The target was a stress-response A/B barrel domain-containing protein from Microbacteriaceae.

Target sequence: MYTVVEHWTPTQLFIEASAQERESLFGKVGAAMPQLQAAGVTCLGWGRAQAAPNSTEHDWIAVWQMTSTAAVAEFFEAVAAAGWYDYFDQVNTLSELVPVPDALGQLMSV

Starting minibinder sequence: SKEEQKQVLLRLIGFFVKRAHKMDARILRNSRRFNLDLAEEIDPDGDDPEIQEALKVMNKVYDEAMAAN

The two are predicted to dock like this:
Amino acid sequence: MYTVVEHWTPTQLFIEASAQERESLFGKVGAAMPQLQAAGVTCLGWGRAQAAPNSTEHDWIAVWQMTSTAAVAEFFEAVAAAGWYDYFDQVNTLSELVPVPDALGQLMSV
Amino acid sequence: SKEEQKQVLLRLIGFFVKRAHKMDARILRNSRRFNLDLAEEIDPDGDDPEIQEALKVMNKVYDEAMAAN
Repeated sequence: MYTVVEHWTPTQLFIEASAQERESLFGKVGAAMPQLQAAGVTCLGWGRAQAAPNSTEHDWIAVWQMTSTAAVAEFFEAVAAAGWYDYFDQVNTLSELVPVPDALGQLMSV
Repeated sequence: SKEEQKQVLLRLIGFFVKRAHKMDARILRNSRRFNLDLAEEIDPDGDDPEIQEALKVMNKVYDEAMAAN
């Protein structure tokens, strides 16, 4: 099980885009979703970033889970193919989550 | 399939090459590492000449972009 967290902020290209251009981008996202789900990609949700201590510099997050490295690769390819990164300044985190005791053990070795 | 995974990798490398000039050093390192790890999974012996050529181009673009950061 892999977890991907996306953090993004609209660029000027997105801000200046017409409603029709935005809808075309989102249509590409929607069109990709059945294939991604069949590959083992699950969306946990998208959210606007709220004020928090030590907060991200980005305006939005999305959280996804994938059942395989093949699904992870398909996910990132689909995002790039949609032209998403032209419209959003984005950073990604990819992780395979572990139990907290295992993570603390790994941190002791840094 | 293996061929489908190969085509996904080649497109990911293509997107990297196209956008590397917009990436900071950390994004460059991690994007390259992701593609290298995927290539190792698909072609562990390094025998596919198309993958090897794509990786060579990626690494050249990576070195150029890192030098500009």

All structures and all gains or losses in binding were computed, and none was checked by experiment.

## Mutant 1

The starting binder, as the first working design, was changed from I to M at position 27, where the second helix grazed target Q90 and V91. The mutant came out far behind in the prediction, with no reliable binding mode. Such light contact did not readily explain the loss, although branched isoleucine may have supported the binder's own packing.

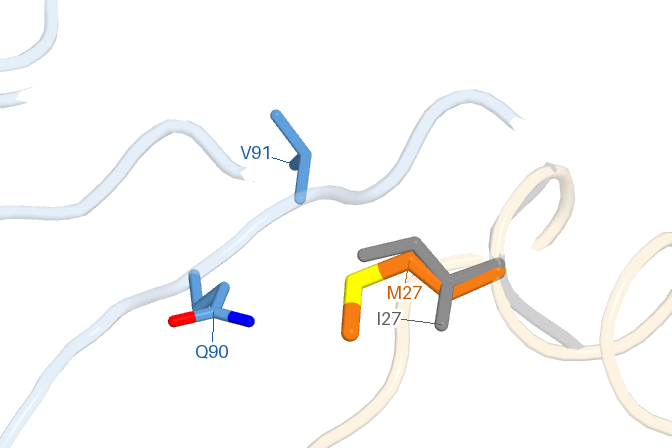
I to M at position 27, overlaid on the earlier pose, with the old side chain gray, the new one orange and target Q90 and V91 blue. Here and below, any dashes link polar atoms that lie close in one sampled model; the text counts only contacts that most of the models share.

## Mutant 2

Two mutations were combined, D to T at position 24 in a loop and N to G at position 30 in the second helix. Neither original residue touched the target consistently. The pair came out about level in the prediction and was not kept. The replacements likewise made no lasting contact.

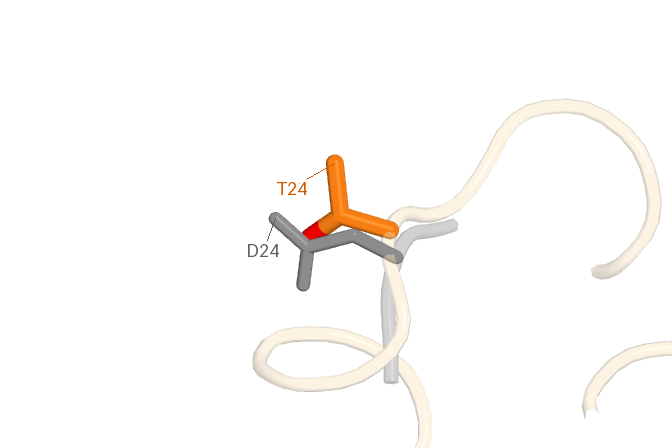
D to T at position 24, with no target residue close enough to show.

## Mutant 3

R to W at position 11 was paired with E to Q at position 41. R11, in the first helix, had formed a salt bridge with target E77, and E41, in the second, had hydrogen-bonded to target T69. The prediction put this mutant far behind and could not dock it convincingly. Tryptophan cannot form a salt bridge, a plausible cause, but the two effects were not separated.

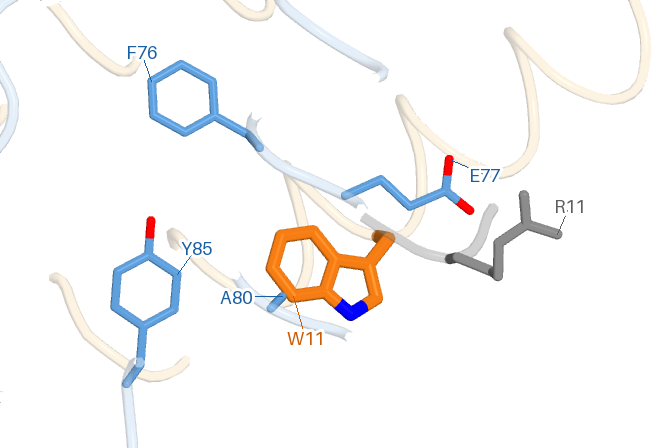
R to W at position 11, near target F76, E77, A80 and Y85.

## Mutant 4

N to G at position 30, where asparagine had no persistent target contact, was next made alone. It came out ahead in the prediction and entered the working design. G30 also stayed clear of the target, but binder Q5 now rested against target A70. The benefit was probably indirect, perhaps a small adjustment of the helices, and the threonine at position 24 may have masked it in mutant 2.

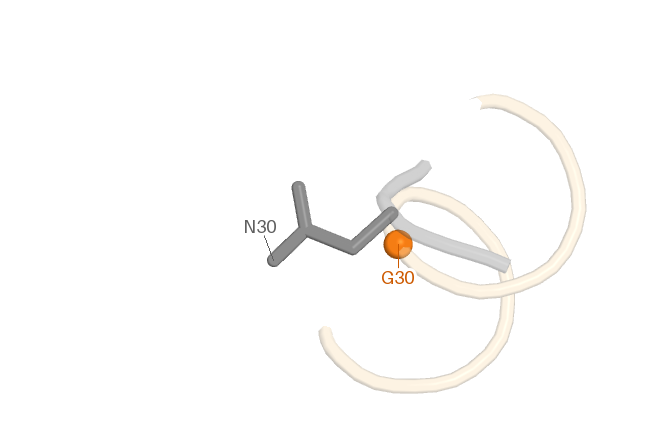
N to G at position 30, with no target residue within drawing range.

## Mutant 5

The mutation was F to W at position 34, where the second helix presented a phenyl ring to target V72, A73, F76 and L94. The result fell far behind in the prediction. No dependable complex emerged, suggesting that the larger indole fitted this hydrophobic patch poorly.

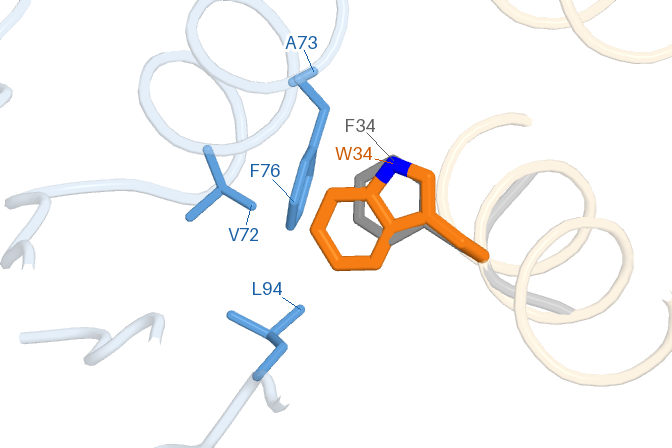
F to W at position 34, overlaid on the earlier pose beside target V72, A73, F76 and L94.

## Mutant 6

K to S at position 22 shortened a first-helix side chain that only brushed target D86. This mutant came out far behind in the prediction, and its placement was uncertain. Lysine may have offered more charge attraction than its slight contact implied, and serine also favors helices less.

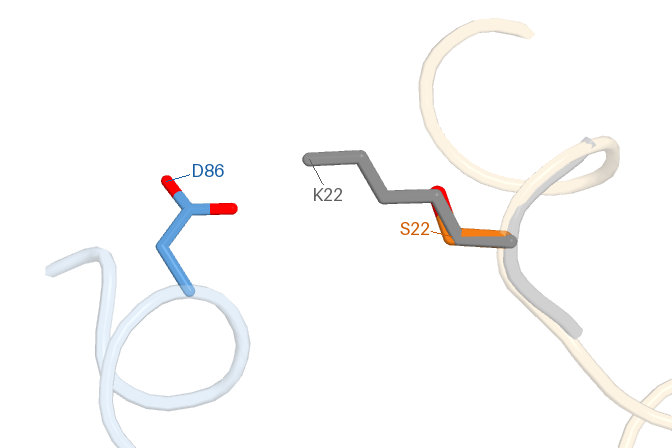
K to S at position 22, overlaid on the earlier pose near target D86.

## Mutant 7

F to H at position 15 was combined with N to L at position 35. F15 had lain against target E77, A80 and A81, while N35 had no regular target partner. In the prediction the pair came out ahead, and both were carried forward. H15 kept that packing and added a hydrogen bond to E77, L35 stayed off the interface, and binder F34 lost contact with target A73. A polar ring plausibly suited a site mixing alanines with a carboxylate, but helix-favoring leucine may also have helped.

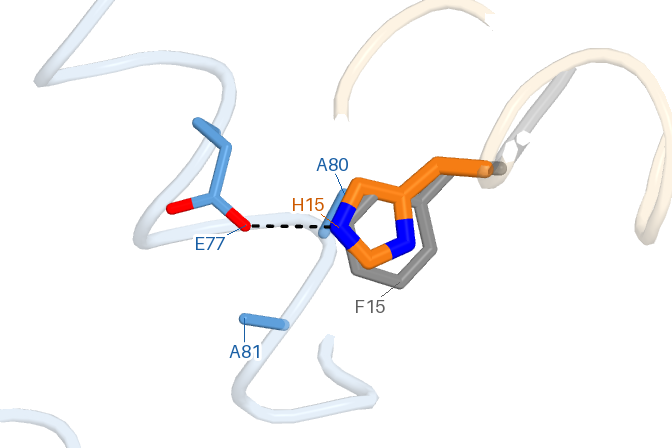
F to H at position 15, beside target E77, A80 and A81.

## Mutant 8

E to D at position 50 altered a third-helix residue with no sustained target contact. The prediction left it roughly level, and E50 was retained. Aspartate preserved the charge and also stayed off the interface, which probably explained the indifference.

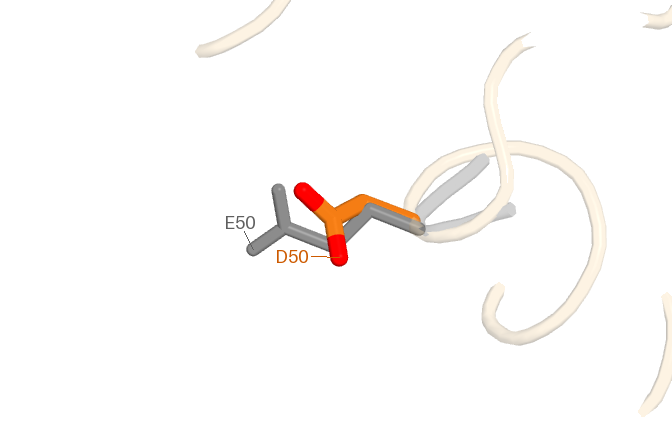
E to D at position 50, with no target residue near enough to draw.

## Mutant 9

L to I at position 38 changed a second-helix residue that sat against target A73. The mutant came out behind in the prediction. I38 only skimmed target T69 and A73, so branching nearer the backbone apparently covered the small alanine less well.

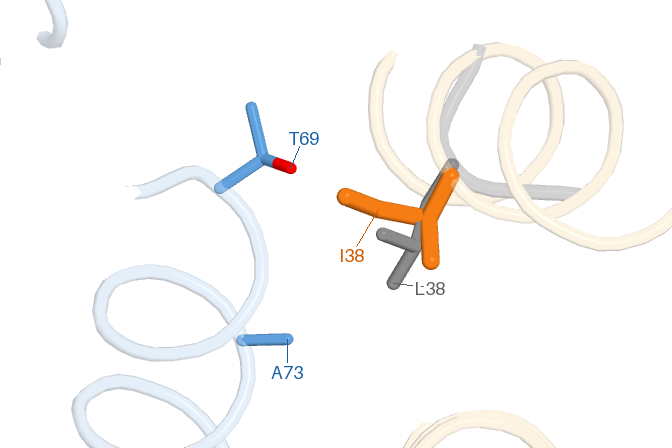
L to I at position 38, near target T69 and A73.

## Mutant 10

I to G at position 27 accompanied F to G at position 34. I27 had lightly touched target Q90 and V91, and F34 had packed against V72, F76 and L94. Together they came out far behind in the prediction, with no credible docking. Two more glycines probably loosened the second helix, besides stripping away hydrophobic contact.

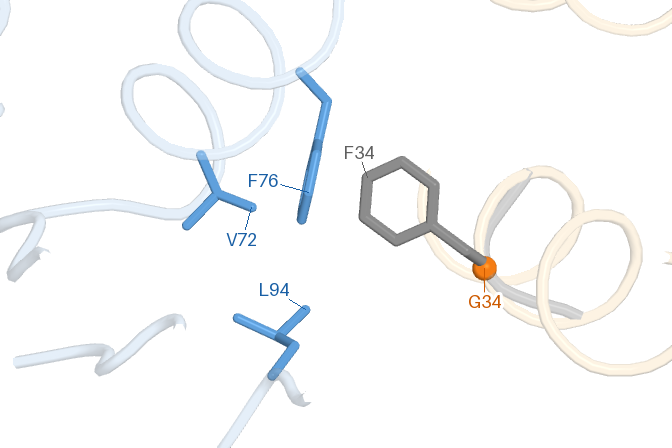
F to G at position 34, overlaid on the earlier pose near target V72, F76 and L94.

## Mutant 11

Q to E at position 5 was made with H to F at position 15. Q5 had contacted target A70, and H15 had hydrogen-bonded to E77 while packing against it, A80 and A81. The prediction placed the mutant far behind, without a trustworthy complex. Phenylalanine could not make that bond, but earlier designs had docked with it, so the added negative charge near the target's acidic helix may have contributed.

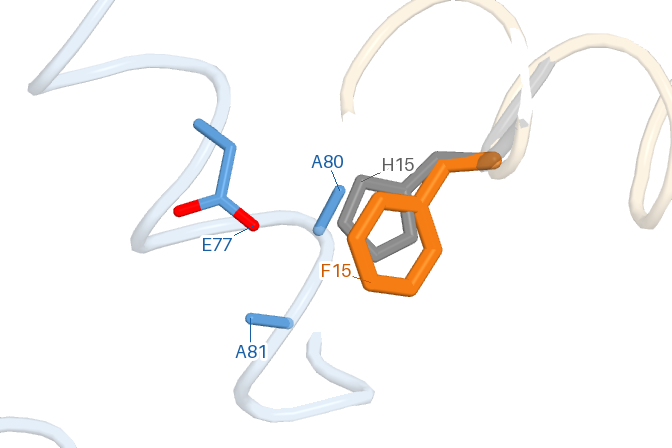
H to F at position 15, overlaid on the earlier pose beside target E77, A80 and A81.

## Mutant 12

The mutations were V to A at position 8 and R to I at position 19, both in the first helix. V8 had nestled against target A73, E74 and E77. R19 had lain along target Y85, hydrogen-bonded to its backbone and formed a salt bridge with D86. This combination came out far behind in the prediction and found no secure placement. Reduced packing, the loss of arginine's polar bonds, or both could have been responsible.

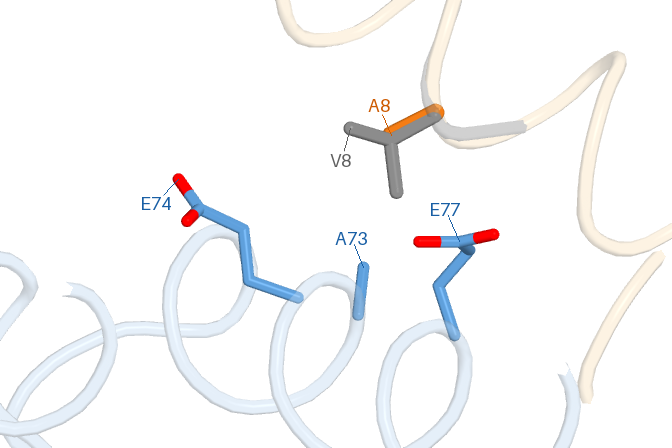
V to A at position 8, overlaid on the earlier pose near target A73, E74 and E77.

## Mutant 13

S to N at position 31 replaced a second-helix residue that lacked a consistent target contact. The mutant came out ahead in the prediction and became the working design. N31 made no stable target contact either, leaving the gain unexplained by the interface.

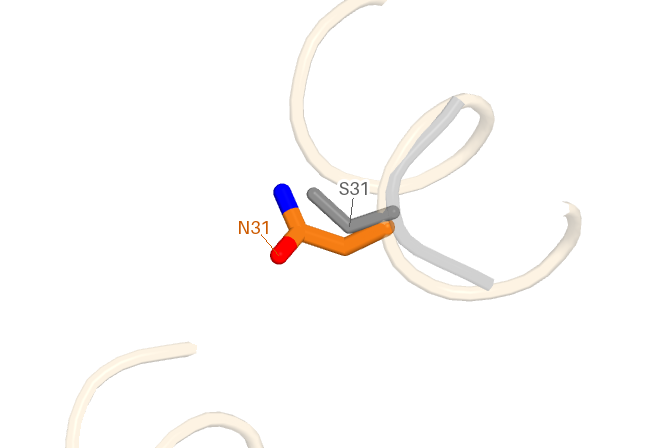
S to N at position 31, with no target residue close enough to show.

## Mutant 14

V to L at position 8 was joined by E to S at position 41. V8 had touched target A73, E74 and E77, and E41 had packed against and hydrogen-bonded to T69. In the prediction, the pair came out behind. L8 kept E74 and E77 but lost A73, and S41 scarcely reached T69. Leucine's shape and serine's shortness may each have loosened the fit.

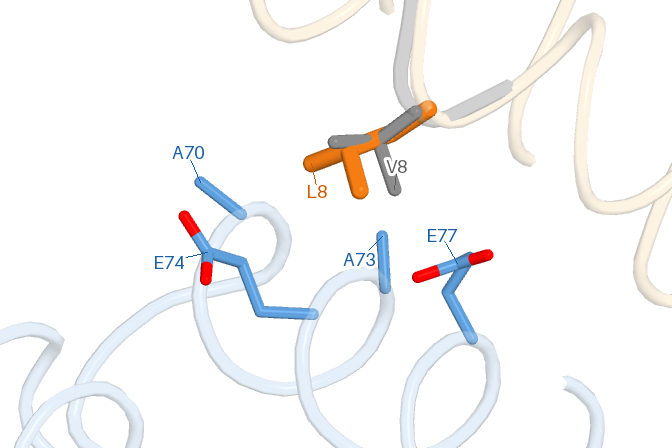
V to L at position 8, beside target A70, A73, E74 and E77.

## Mutant 15

H to W at position 15 was combined with E to N at position 41. H15 had contacted target E77, A80 and A81, and hydrogen bonds had linked it to E77 and linked E41 to T69. The mutant landed far behind in the prediction, its binding mode unresolved. Tryptophan may have crowded the shallow alanine surface, and asparagine may have held T69 poorly.

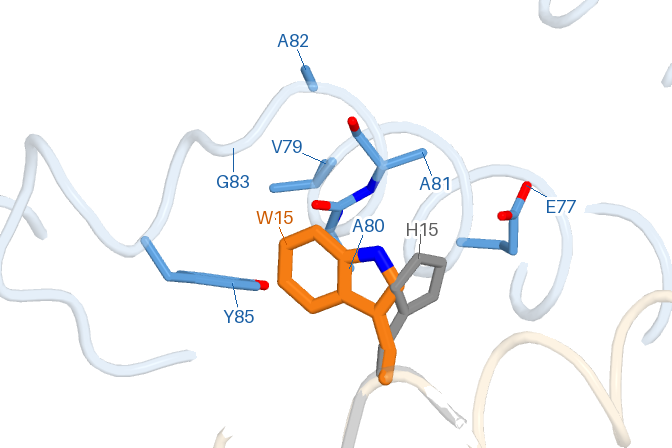
H to W at position 15, overlaid on the earlier pose near target residues including E77, A80, A81 and Y85.

## Mutant 16

F to L at position 34 was paired with E to D at position 41. F34 had covered target V72, F76 and L94, while E41 had leaned on T69 and hydrogen-bonded to it. These mutations came out behind in the prediction. L34 reached only F76, and D41 kept the hydrogen bond without the packing. Both smaller side chains probably buried less surface, though neither effect was isolated.

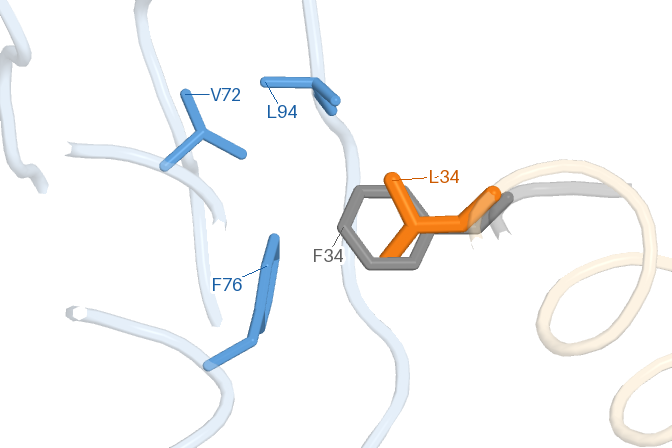
F to L at position 34, near target V72, F76 and L94.

## Mutant 17

F to V at position 34 was made alone, replacing the ring that contacted target V72, F76 and L94. It came out far behind in the prediction. The binder adopted a different pose, with V34 against target F76 and Y85. Valine was probably too small to span the original patch and hold the helix there.

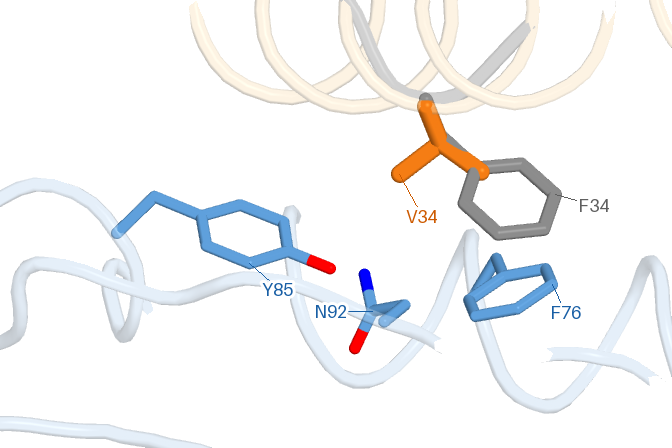
F to V at position 34, with the old binder overlaid on the new pose near target F76, Y85 and N92.

## Mutant 18

R to Y at position 19 replaced the arginine that bonded to target D86 and the Y85 backbone and lay against Y85. The prediction left this mutant far behind, with no well-defined complex. Tyrosine, like isoleucine in mutant 12, lacked the positive charge and multiple hydrogen-bond donors that this site appeared to need.

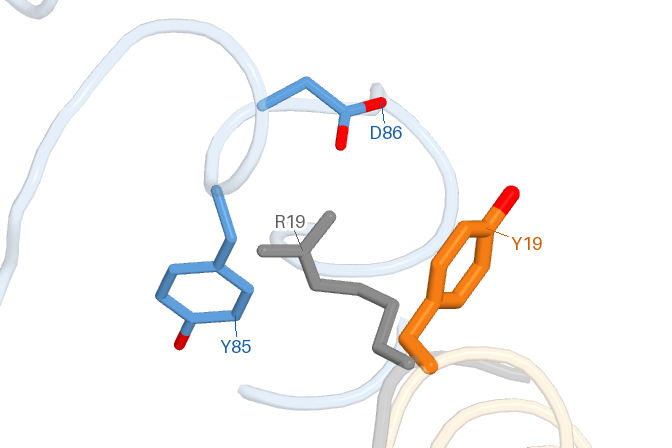
R to Y at position 19, overlaid on the earlier pose beside target Y85 and D86.

## Final design

Mutant 13 was the best design overall and came out far ahead of the starting binder in the prediction, with a confidently modelled interface. It carried F to H at position 15, N to G at position 30, S to N at position 31 and N to L at position 35. Of these residues, only H15 consistently touched the target.

Final sequence: SKEEQKQVLLRLIGHFVKRAHKMDARILRGNRRFLLDLAEEIDPDGDDPEIQEALKVMNKVYDEAMAAN

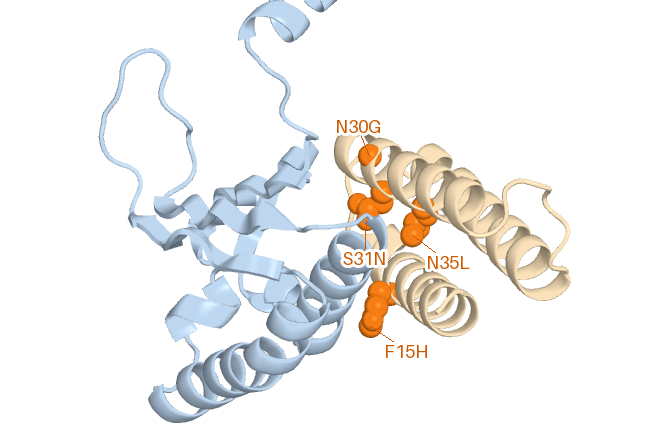
The final complex, with the target pale blue, the binder pale orange and side chains that differ from the start shown as orange spheres.

## What the predictions favored

The predictions favored a binder whose first helix answered the target's acidic residues with positive charges and hydrogen-bond donors. R11 and H15 engaged target E77, while R19 and K22 both formed salt bridges with target D86 in the final model. Compact V8 and aliphatic L12 covered the surface around target A73 and E77, with L12 also reaching F76, and Q5 met target A70.

On the second helix, the preference was for phenylalanine at position 34 against target V72, F76 and L94, leucine at 38 against A73, and a long hydrogen-bonding glutamate at 41 against T69. The support for positions 5, 8, 11, 15 and 41 came from paired mutations and was less direct, and L12 was never varied.

The predictions disfavored a larger or smaller residue at position 34, removal of the positive charges facing E77 and D86, tryptophan at 11 or 15, and shorter side chains at 41. Light contact did not make a position safe to change, as binder I27 and K22 showed.